# Fitting a helical minibinder to a hydrophobic site on a TetR regulator

A protein surface rich in aromatic and aliphatic side chains poses a problem of fit. A binder can profit from shielding those groups from water, but it must do so without leaving cavities, crowding its partner or burying the charges around the rim. Such a site is found on this target, a TetR family transcriptional regulator from the Terrabacteria group. The structures described here, and every verdict on whether binding rises, falls or holds, are computed rather than measured.

Target sequence: MENKTNKEYYVEQQLAKTLIELLNVTSLDEISIRSLCEKAGVGRASFYRHFHNKEEILESHAQFLIQQWAKELEANPTAKPWDVFTSLFAHMKKHQDFYEVLHKTGRDTVLRQSLRKKIGVTKELSNLDAYQKVFFADGVSGWIEEWIERGMQETPEELNELLCQYFNDVLSILGRIFTHD

Starting minibinder, 65 residues: MSLEEMREIIVRVLKKHGKDTPENREELYQRVKRNLFAIYFYAMVMGQKFEEVMEQFVDYEAAKL

This is the structural model for those sequences.
Amino acid sequence: MENKTNKEYYVEQQLAKTLIELLNVTSLDEISIRSLCEKAGVGRASFYRHFHNKEEILESHAQFLIQQWAKELEANPTAKPWDVFTSLFAHMKKHQDFYEVLHKTGRDTVLRQSLRKKIGVTKELSNLDAYQKVFFADGVSGWIEEWIERGMQETPEELNELLCQYFNDVLSILGRIFTHD
Amino acid sequence: MSLEEMREIIVRVLKKHGKDTPENREELYQRVKRNLFAIYFYAMVMGQKFEEVMEQFVDYEAAKL
């Protein structure tokens, strides 16, 4: 992990928890940094050591949750790589209060950027590699965004099955088009 | 990864399990195709080579045949 101390993670997590709670009942613009810090039990000097603004709290928290998910998946001895989407969708449901807040406040790009970062979209990639990774990351993000918009009606397992069936259907169509029949 | 390389992995794993038949080759190919997106995404998330994750999948599925 990064060089952050346990105390630094505590401050960031308290601010995120408080901000998520407040965003359920008011808009971001109506939340002062003073009020946020008071409710979180964090000094304003400490806030500014971690963030330039309130929006950065959401960005940082999304990155933290995605990294935590990936670490938990990697550490799970019974998890199979091919269950990765079910695992991801279960993570989204476990933290749905946060991901719903992102969606409801028009901040879907926060999740999208966190997934891009996790799969290794960097400026050092070749153009084609970057385009391919972005396509997959944003596609997955789009499935999650629409799932949230519709009320997360499918279980993680059901959503995974829909995704797998979609790609199987697409691959079957392309295979038929590129044959010489 | 080429289609030929994928089929070589399938054959190598099936021979390791003593299960190399034309029917089993086709069955594993279909299982790989069905799971291809997940294998690829996992490889990207974990920073692993696609071929390594696919071989893990094929080995797991071959054991169940």
């Amino acid at each position: 992990m990064e060089n952050k101390t346990n105390k630094e993670y505590y401050v960031e997590q308290q601010l995120a928890k408080t901000l998520i709670e407040l965003l359920n009942v008011t808009s971001l613009d109506e939340i002062s940094i003073r009020s946020l810090c008071e409710k979180a039990g964090v000094g304003r000097a400490s806030f500014y050591r971690h963030f330039h603004n309130k929006e950065e709290i959401l960005e940082s928290h999304a990155q933290f949750l995605i990294q935590q998910w990936a670490k938990e998946l990697e550490a799970n001895p019974t998890a199979k790589p091919w269950d990765v989407f079910t695992s991801l969708f279960a993570h989204m449901k476990k933290h749905q209060d946060f991901y719903e807040v992102l969606h409801k406040t028009g901040r879907d790009t926060v999740l999208r950027q966190s997934l891009r970062k996790k799969i290794g979209v960097t400026k050092e990639l070749s153009n084609l590699d970057a385009y391919q990774k972005v396509f997959f990351a944003d596609g997955v993000s789009g499935w999650i965004e629409e799932w949230i918009e519709r009320g997360m009606q499918e279980t993680p397992e059901e959503l995974n099955e829909l995704l797998c069936q979609y790609f199987n259907d697409v691959l079957s169509i392309l295979g038929r088009i590129f044959t010489h029949d | 990864m080429s289609l030929e390389e994928m089929r070589e992995i399938i054959v190598r794993v099936l021979k390791k399990h003593g299960k190399d038949t034309p029917e089993n080759r086709e069955e594993l190919y279909q299982r790989v195709k069905r799971n291809l997106f997940a294998i690829y995404f996992y490889a990207m998330v974990m920073g692993q080579k696609f071929e390594e994750v696919m071989e893990q999948f094929v080995d797991y599925e071959a054991a169940k045949l």

The binder's second helix lays residues 37 to 46 against a surface that includes target F85, I119 and F136. Its third helix meets the target loop that carries K80, P81 and W82. Each step in this ranked series of variants applies one or two substitutions to the running best, which is initially the starting design.

## F41L

What happens when binder F41, in the second helix, becomes leucine? Computed binding goes down, and the starting design remains the running best.

The phenylalanine reaches target V84, F85, L88, I119 and V140. Leucine keeps V84, F85 and I119 and picks up F136, but loses L88 and V140, suggesting that it is too short to fill this pocket. Elsewhere, binder K33 meets target L171 and binder R34 forms a salt bridge with target E161, without making up the difference.

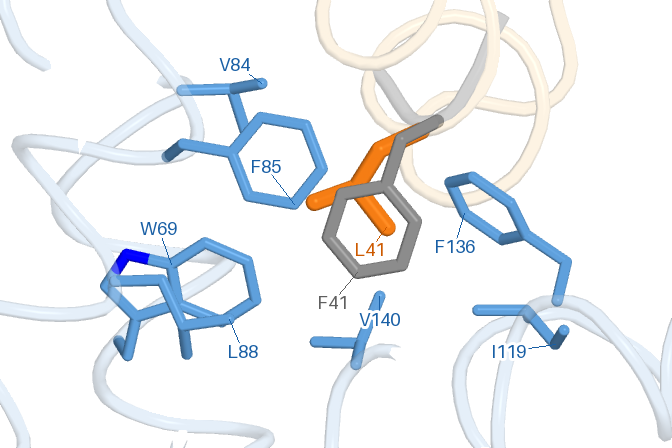
F41L among target W69, V84, F85, L88, I119, F136 and V140, with the old side chain gray, the new one orange and the target's residues blue. Dashes in these pictures mark polar contacts in a single prediction; some don't hold up in repeat predictions, and the text doesn't count them.

## Y40V and Q56E

How does the binder fare with Y40V in its second helix and Q56E in its third? The prediction is about level, so neither is carried forward.

Valine rests against target F136, as tyrosine does, which hints that this contact needs no aromatic ring. Glutamate sits more snugly against target P81 and W82, which glutamine only grazes, but the pair brings no net advantage.

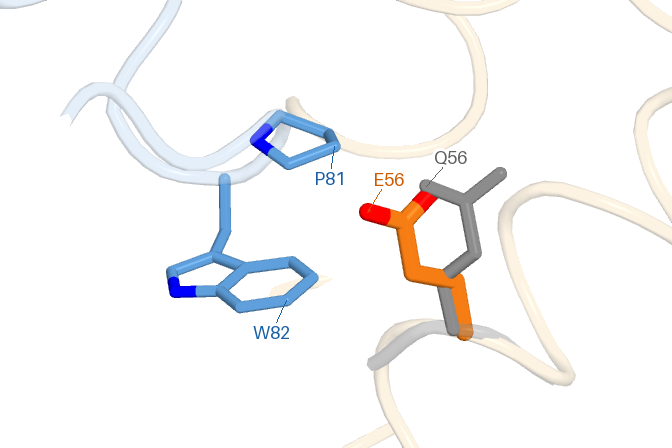
Q56E beside target P81 and W82.

## F37Q and A38L

Suppose two neighbors in the second helix change together, as F37Q and A38L: what follows? The variant comes out behind in the prediction and is set aside.

Binder F37 lies against target F85, F136, V140, L163 and F167, whereas glutamine retains only F136 and F167. Leucine at 38 keeps alanine's contacts with target W82 and F85 and adds C164. A polar amide may be costly in this oily patch, or leucine may crowd a space suited to alanine. The step cannot separate these possibilities.

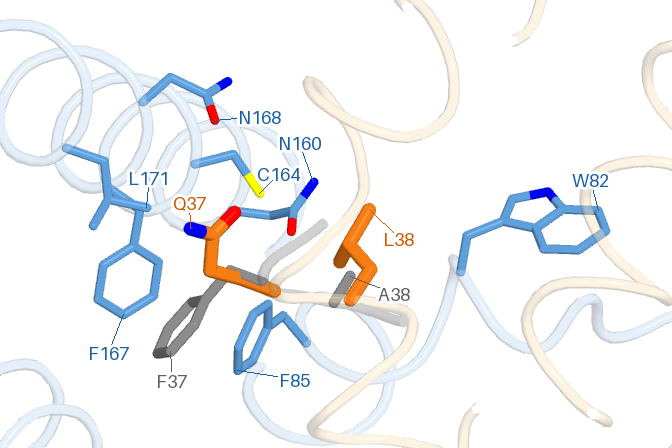
F37Q and A38L with nearby target residues, including W82, F85, C164 and F167.

## Y40Q and M46K

What do Y40Q and M46K, both in the second helix, do to the design? Their predicted effect is negative, and the running best stands.

Glutamine at 40 still touches target F136. At 46, methionine spans target A70, L73 and E74, while lysine meets only E74 and shows no salt bridge despite the opposite charge. Lost hydrophobic contact there is a plausible cause, though the more polar residue at 40 may share the blame.

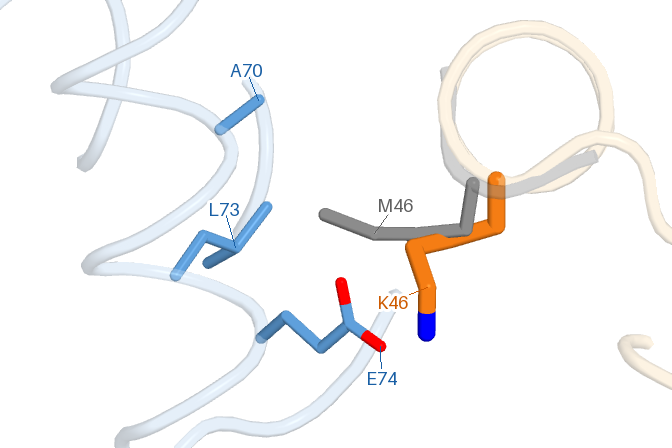
M46K next to target A70, L73 and E74.

## Q48K and F50A

Where does the design land with Q48K in a binder loop and F50A in the third helix? It comes out ahead in the prediction and becomes the running best.

Neither position holds a steady contact with the target, before or after. The differences appear elsewhere: binder K33 gains a hydrogen bond to target S172, binder R34 a salt bridge with target E161, and binder Q56 a contact with target W82, while binder V53 parts from target P81. The binder may settle differently on the site, but neither substitution can be credited alone.

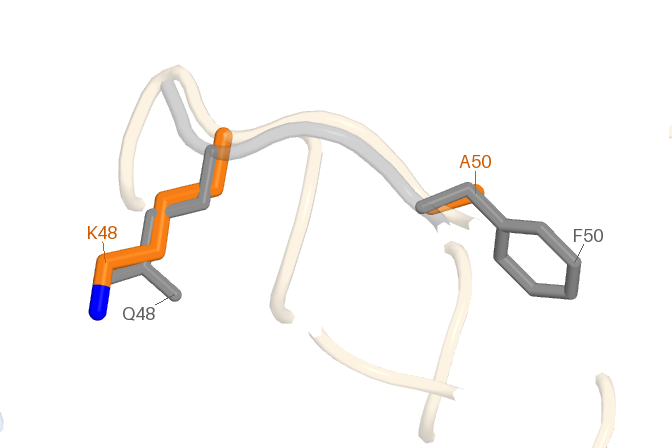
Q48K and F50A, with no target residue close enough to be drawn.

## Q30F and R34K

What comes of Q30F and R34K, earlier along the second helix? Computed binding stays about the same, and the running best keeps Q30 and R34.

Phenylalanine at 30 merely brushes target N168, just as glutamine does, so the ring seems to find little to cover. Lysine at 34 preserves the salt bridge with target E161 and also meets N168. Either positive side chain appears able to partner that acid.

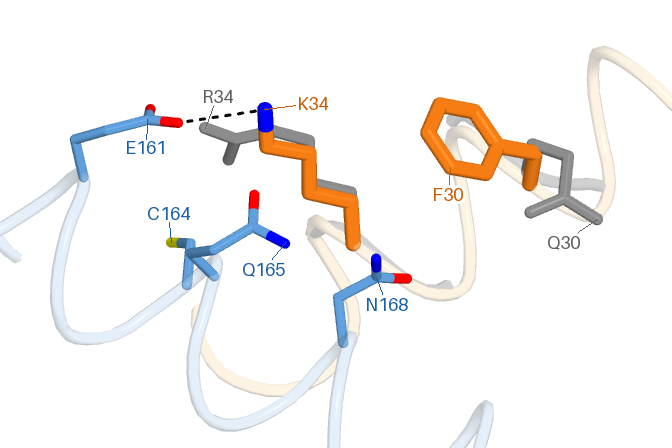
R34K and Q30F near target E161, C164, Q165 and N168.

## F41V

How does valine compare with phenylalanine at binder position 41? F41V is far inferior by the score, and F41 stays.

Valine touches target F85 and F136, giving up V84, L88, I119 and V140. Both leucine and valine are hydrophobic, yet both fall behind, and the smaller suffers the larger drop. That pattern suggests the pocket rewards volume and reach. Valine's weaker preference for helices could add to the cost.

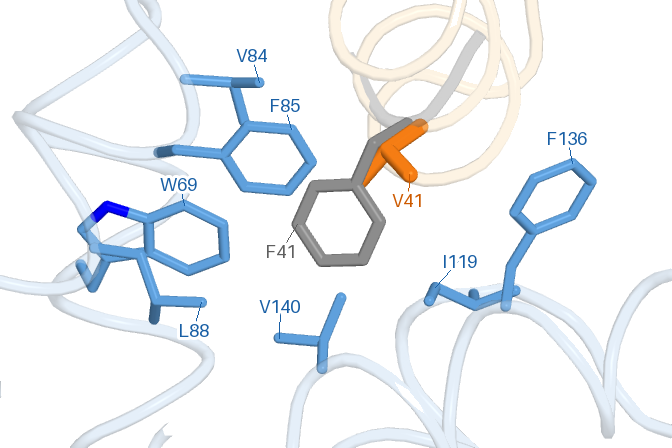
F41V amid target W69, V84, F85, L88, I119, F136 and V140.

## N35S and F37T

What is the result of pairing N35S with F37T in the second helix? The prediction shows essentially no change, and the pair is not adopted.

Serine at 35 loses asparagine's faint touch on target W82. Threonine at 37 keeps target F85 and F167 but lets go of F136, V140 and L163. The contacts do not explain why this costs so little. The result does warn against blaming the earlier decline with F37Q and A38L simply on the missing ring.

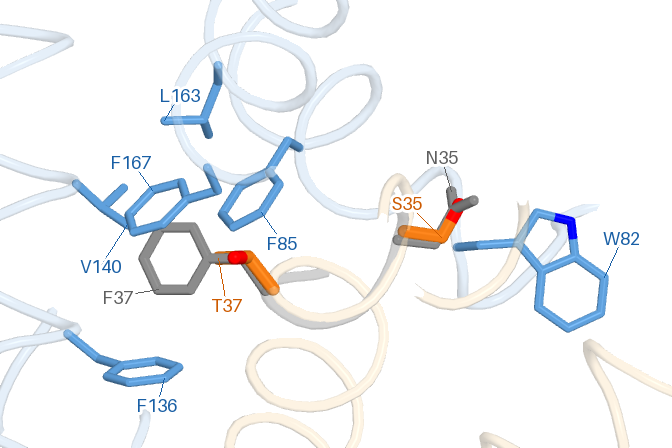
F37T and N35S with target W82, F85, F136, V140, L163 and F167.

## F37Y

And if binder F37 becomes tyrosine, with nothing else altered? Computed binding holds roughly steady, so the running best retains phenylalanine.

The ring still lies against target F85, F136, L163 and F167, and tyrosine adds hydrogen bonds to the backbone of target F136 and V140. A hydroxyl must give up water to enter an interface, and the new bonds may do no more than repay that cost.

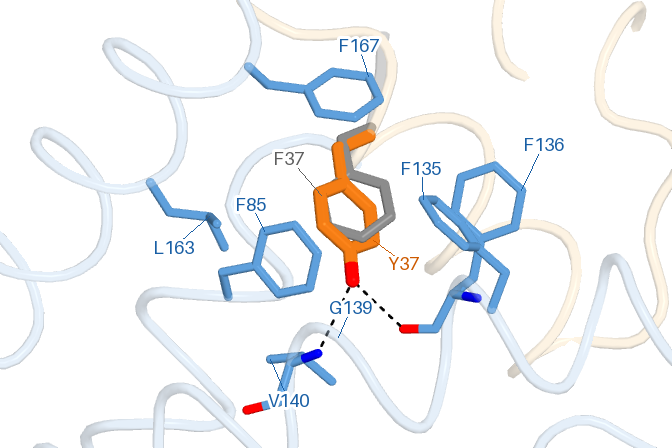
F37Y surrounded by target residues including F85, F136, V140, L163 and F167.

## N35K and Y40I

How does the design respond to N35K and Y40I, both in the second helix? Computed binding goes up, and both substitutions enter the running best.

Lysine at 35 lies against target W82, which asparagine scarcely reaches; its long hydrocarbon stem is well suited to an indole ring. Isoleucine at 40 maintains the contact with target F136, while binder F41 loses touch with target I119 in this model. Better coverage of W82 is a reasonable explanation, but isoleucine may contribute too.

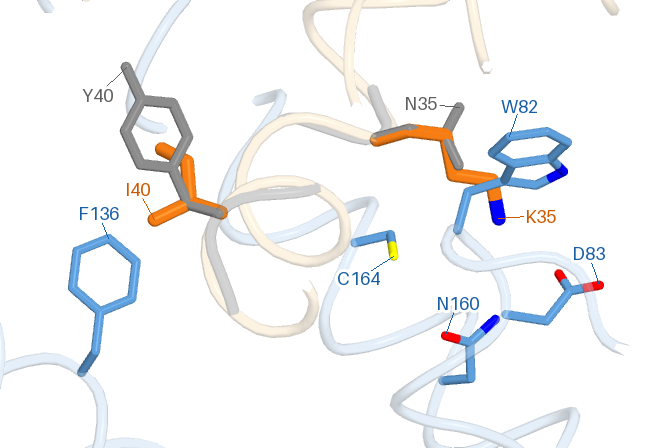
N35K and Y40I with target W82, D83, F136, N160 and C164.

## V32G

What should we expect from V32G, which removes a side chain from the second helix? The predicted effect is positive, making this variant the running best.

Neither valine nor glycine has a lasting contact with the target, but binder I39 now meets target W82. Glycine usually destabilizes a helix, so the result is no general rule. Removing the valine perhaps lets this helix shift toward the tryptophan. The gain belongs to this single substitution, although its mechanism remains an inference.

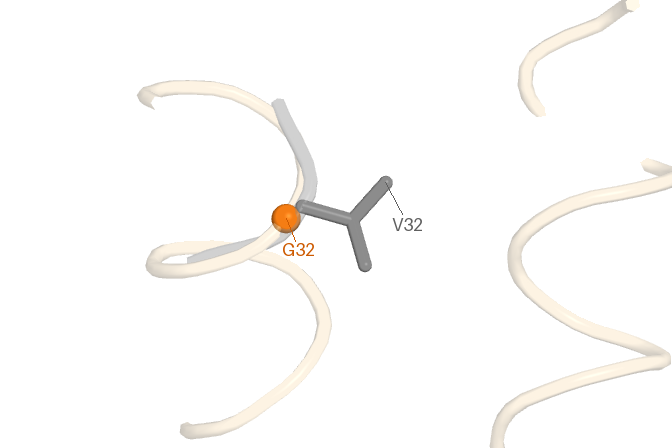
V32G, with no target residue near enough to appear.

## K33Q and E52D

Do K33Q in the second helix and E52D in the third move the prediction either way? They leave it about where it is, and neither is kept.

Lysine at 33 forms a hydrogen bond with target S172. Glutamine keeps that bond, adds another to target N168 and rests on L171, while position 52 has no steady target partner with either acid. As with F37Y, extra hydrogen bonds need not improve computed binding, probably because water competes for the same groups.

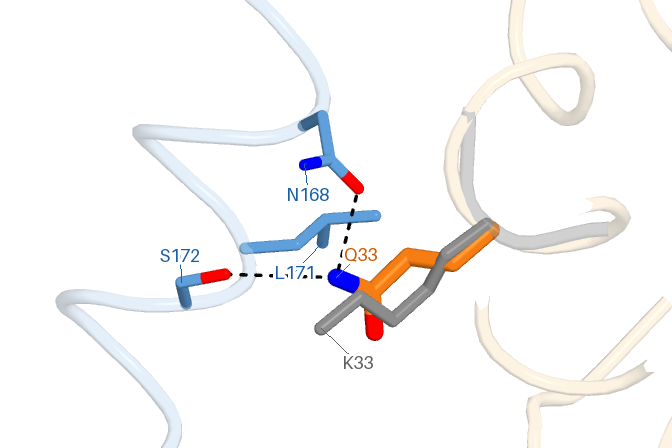
K33Q beside target N168, L171 and S172.

## L36F and F57L

What if a ring is added to the second helix by L36F and another removed from the third by F57L? The variant roughly ties by the score, leaving the running best unchanged.

Binder L36 touches target F167 and L171, whereas the larger phenylalanine meets only L171. Leucine at 57 preserves the contact with target W82. Elsewhere, binder L3 gains target L171, binder R34 no longer leans on target Q165, and binder K35 loses the salt bridge it has by now formed with target D83. Both substitutions may be tolerated, or their effects may cancel.

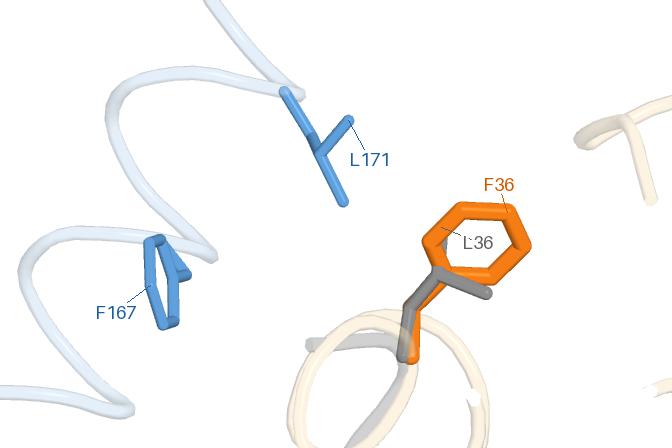
L36F alongside target F167 and L171.

## F41L in the current background

How does F41L fare now that the binder around it has changed? It again comes out behind in the prediction, and F41 is retained.

In the running best, phenylalanine once more reaches target I119, along with V84, F85, L88 and V140. Leucine repeats its exchange of L88 and V140 for F136, and binder R34 also stops resting against target Q165. The same loss in two backgrounds strengthens the inference that this pocket needs the larger side chain.

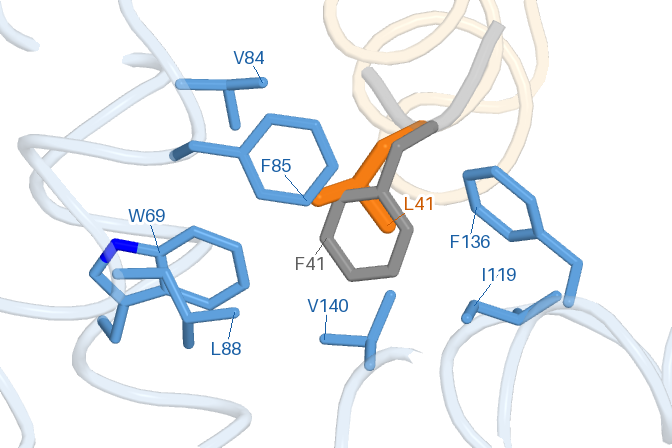
F41L with target W69, V84, F85, L88, I119, F136 and V140.

## R7K and Q56E

What is the effect of R7K in the first helix together with Q56E in the third? Computed binding is much the same, so the running best takes neither.

Position 7 has no steady target contact with either basic residue. Glutamate at 56 settles against target W82, where glutamine only skims P81 and W82, and binder R34 loses its close fit against target Q165. Q56E has now appeared in two neutral pairs, suggesting that this position accepts an amide or an acid.

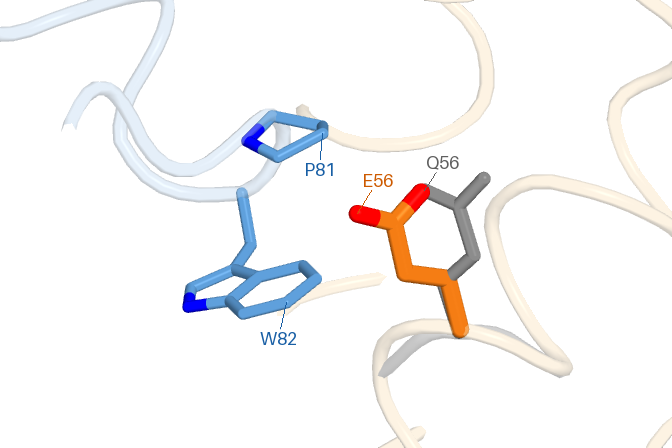
Q56E near target P81 and W82.

## The overall best design

The best design of the series carries V32G, N35K, Y40I, Q48K and F50A. It is far superior to the start by the score, and its interface is predicted with confidence.

Final sequence: MSLEEMREIIVRVLKKHGKDTPENREELYQRGKRKLFAIIFYAMVMGKKAEEVMEQFVDYEAAKL

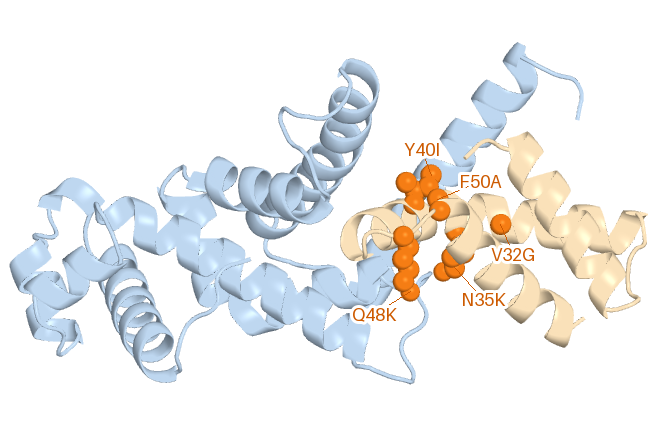
The whole final complex, with the target pale blue, the binder pale orange and the side chains that differ from the start shown as orange spheres.

## What this target wants from a binder

The predictions favor a hydrophobic helical face built around binder F41, whose ring reaches target L88 and V140. On one side, binder L36 and F37 cover the patch around target F167. On the other, binder Y42, M44, V45 and M46 extend toward target L73, I119 and W69. Position 37 is more permissive than its broad contacts suggest, accepting tyrosine or, alongside N35S, threonine. At 40, a branched aliphatic side chain appears sufficient against target F136.

The favored design also surrounds target W82 with binder K35, A38, I39, F57 and Y60. At the rim, positive side chains at binder 34 and 35 pair with target E161 and D83, and a hydrogen-bonding residue at 33 meets target S172. Positions without direct contact matter as well, since the predictions prefer binder G32 and the combination of K48 and A50.

The clearest thing to avoid is shrinking binder F41 to leucine or valine. The predictions also disfavor F37Q with A38L and Y40Q with M46K, both of which bring more polar groups onto the hydrophobic face, and they give little reward for extra hydrogen bonds alone. They favor keeping the central pocket filled, the tryptophan covered and the charges paired at the edge.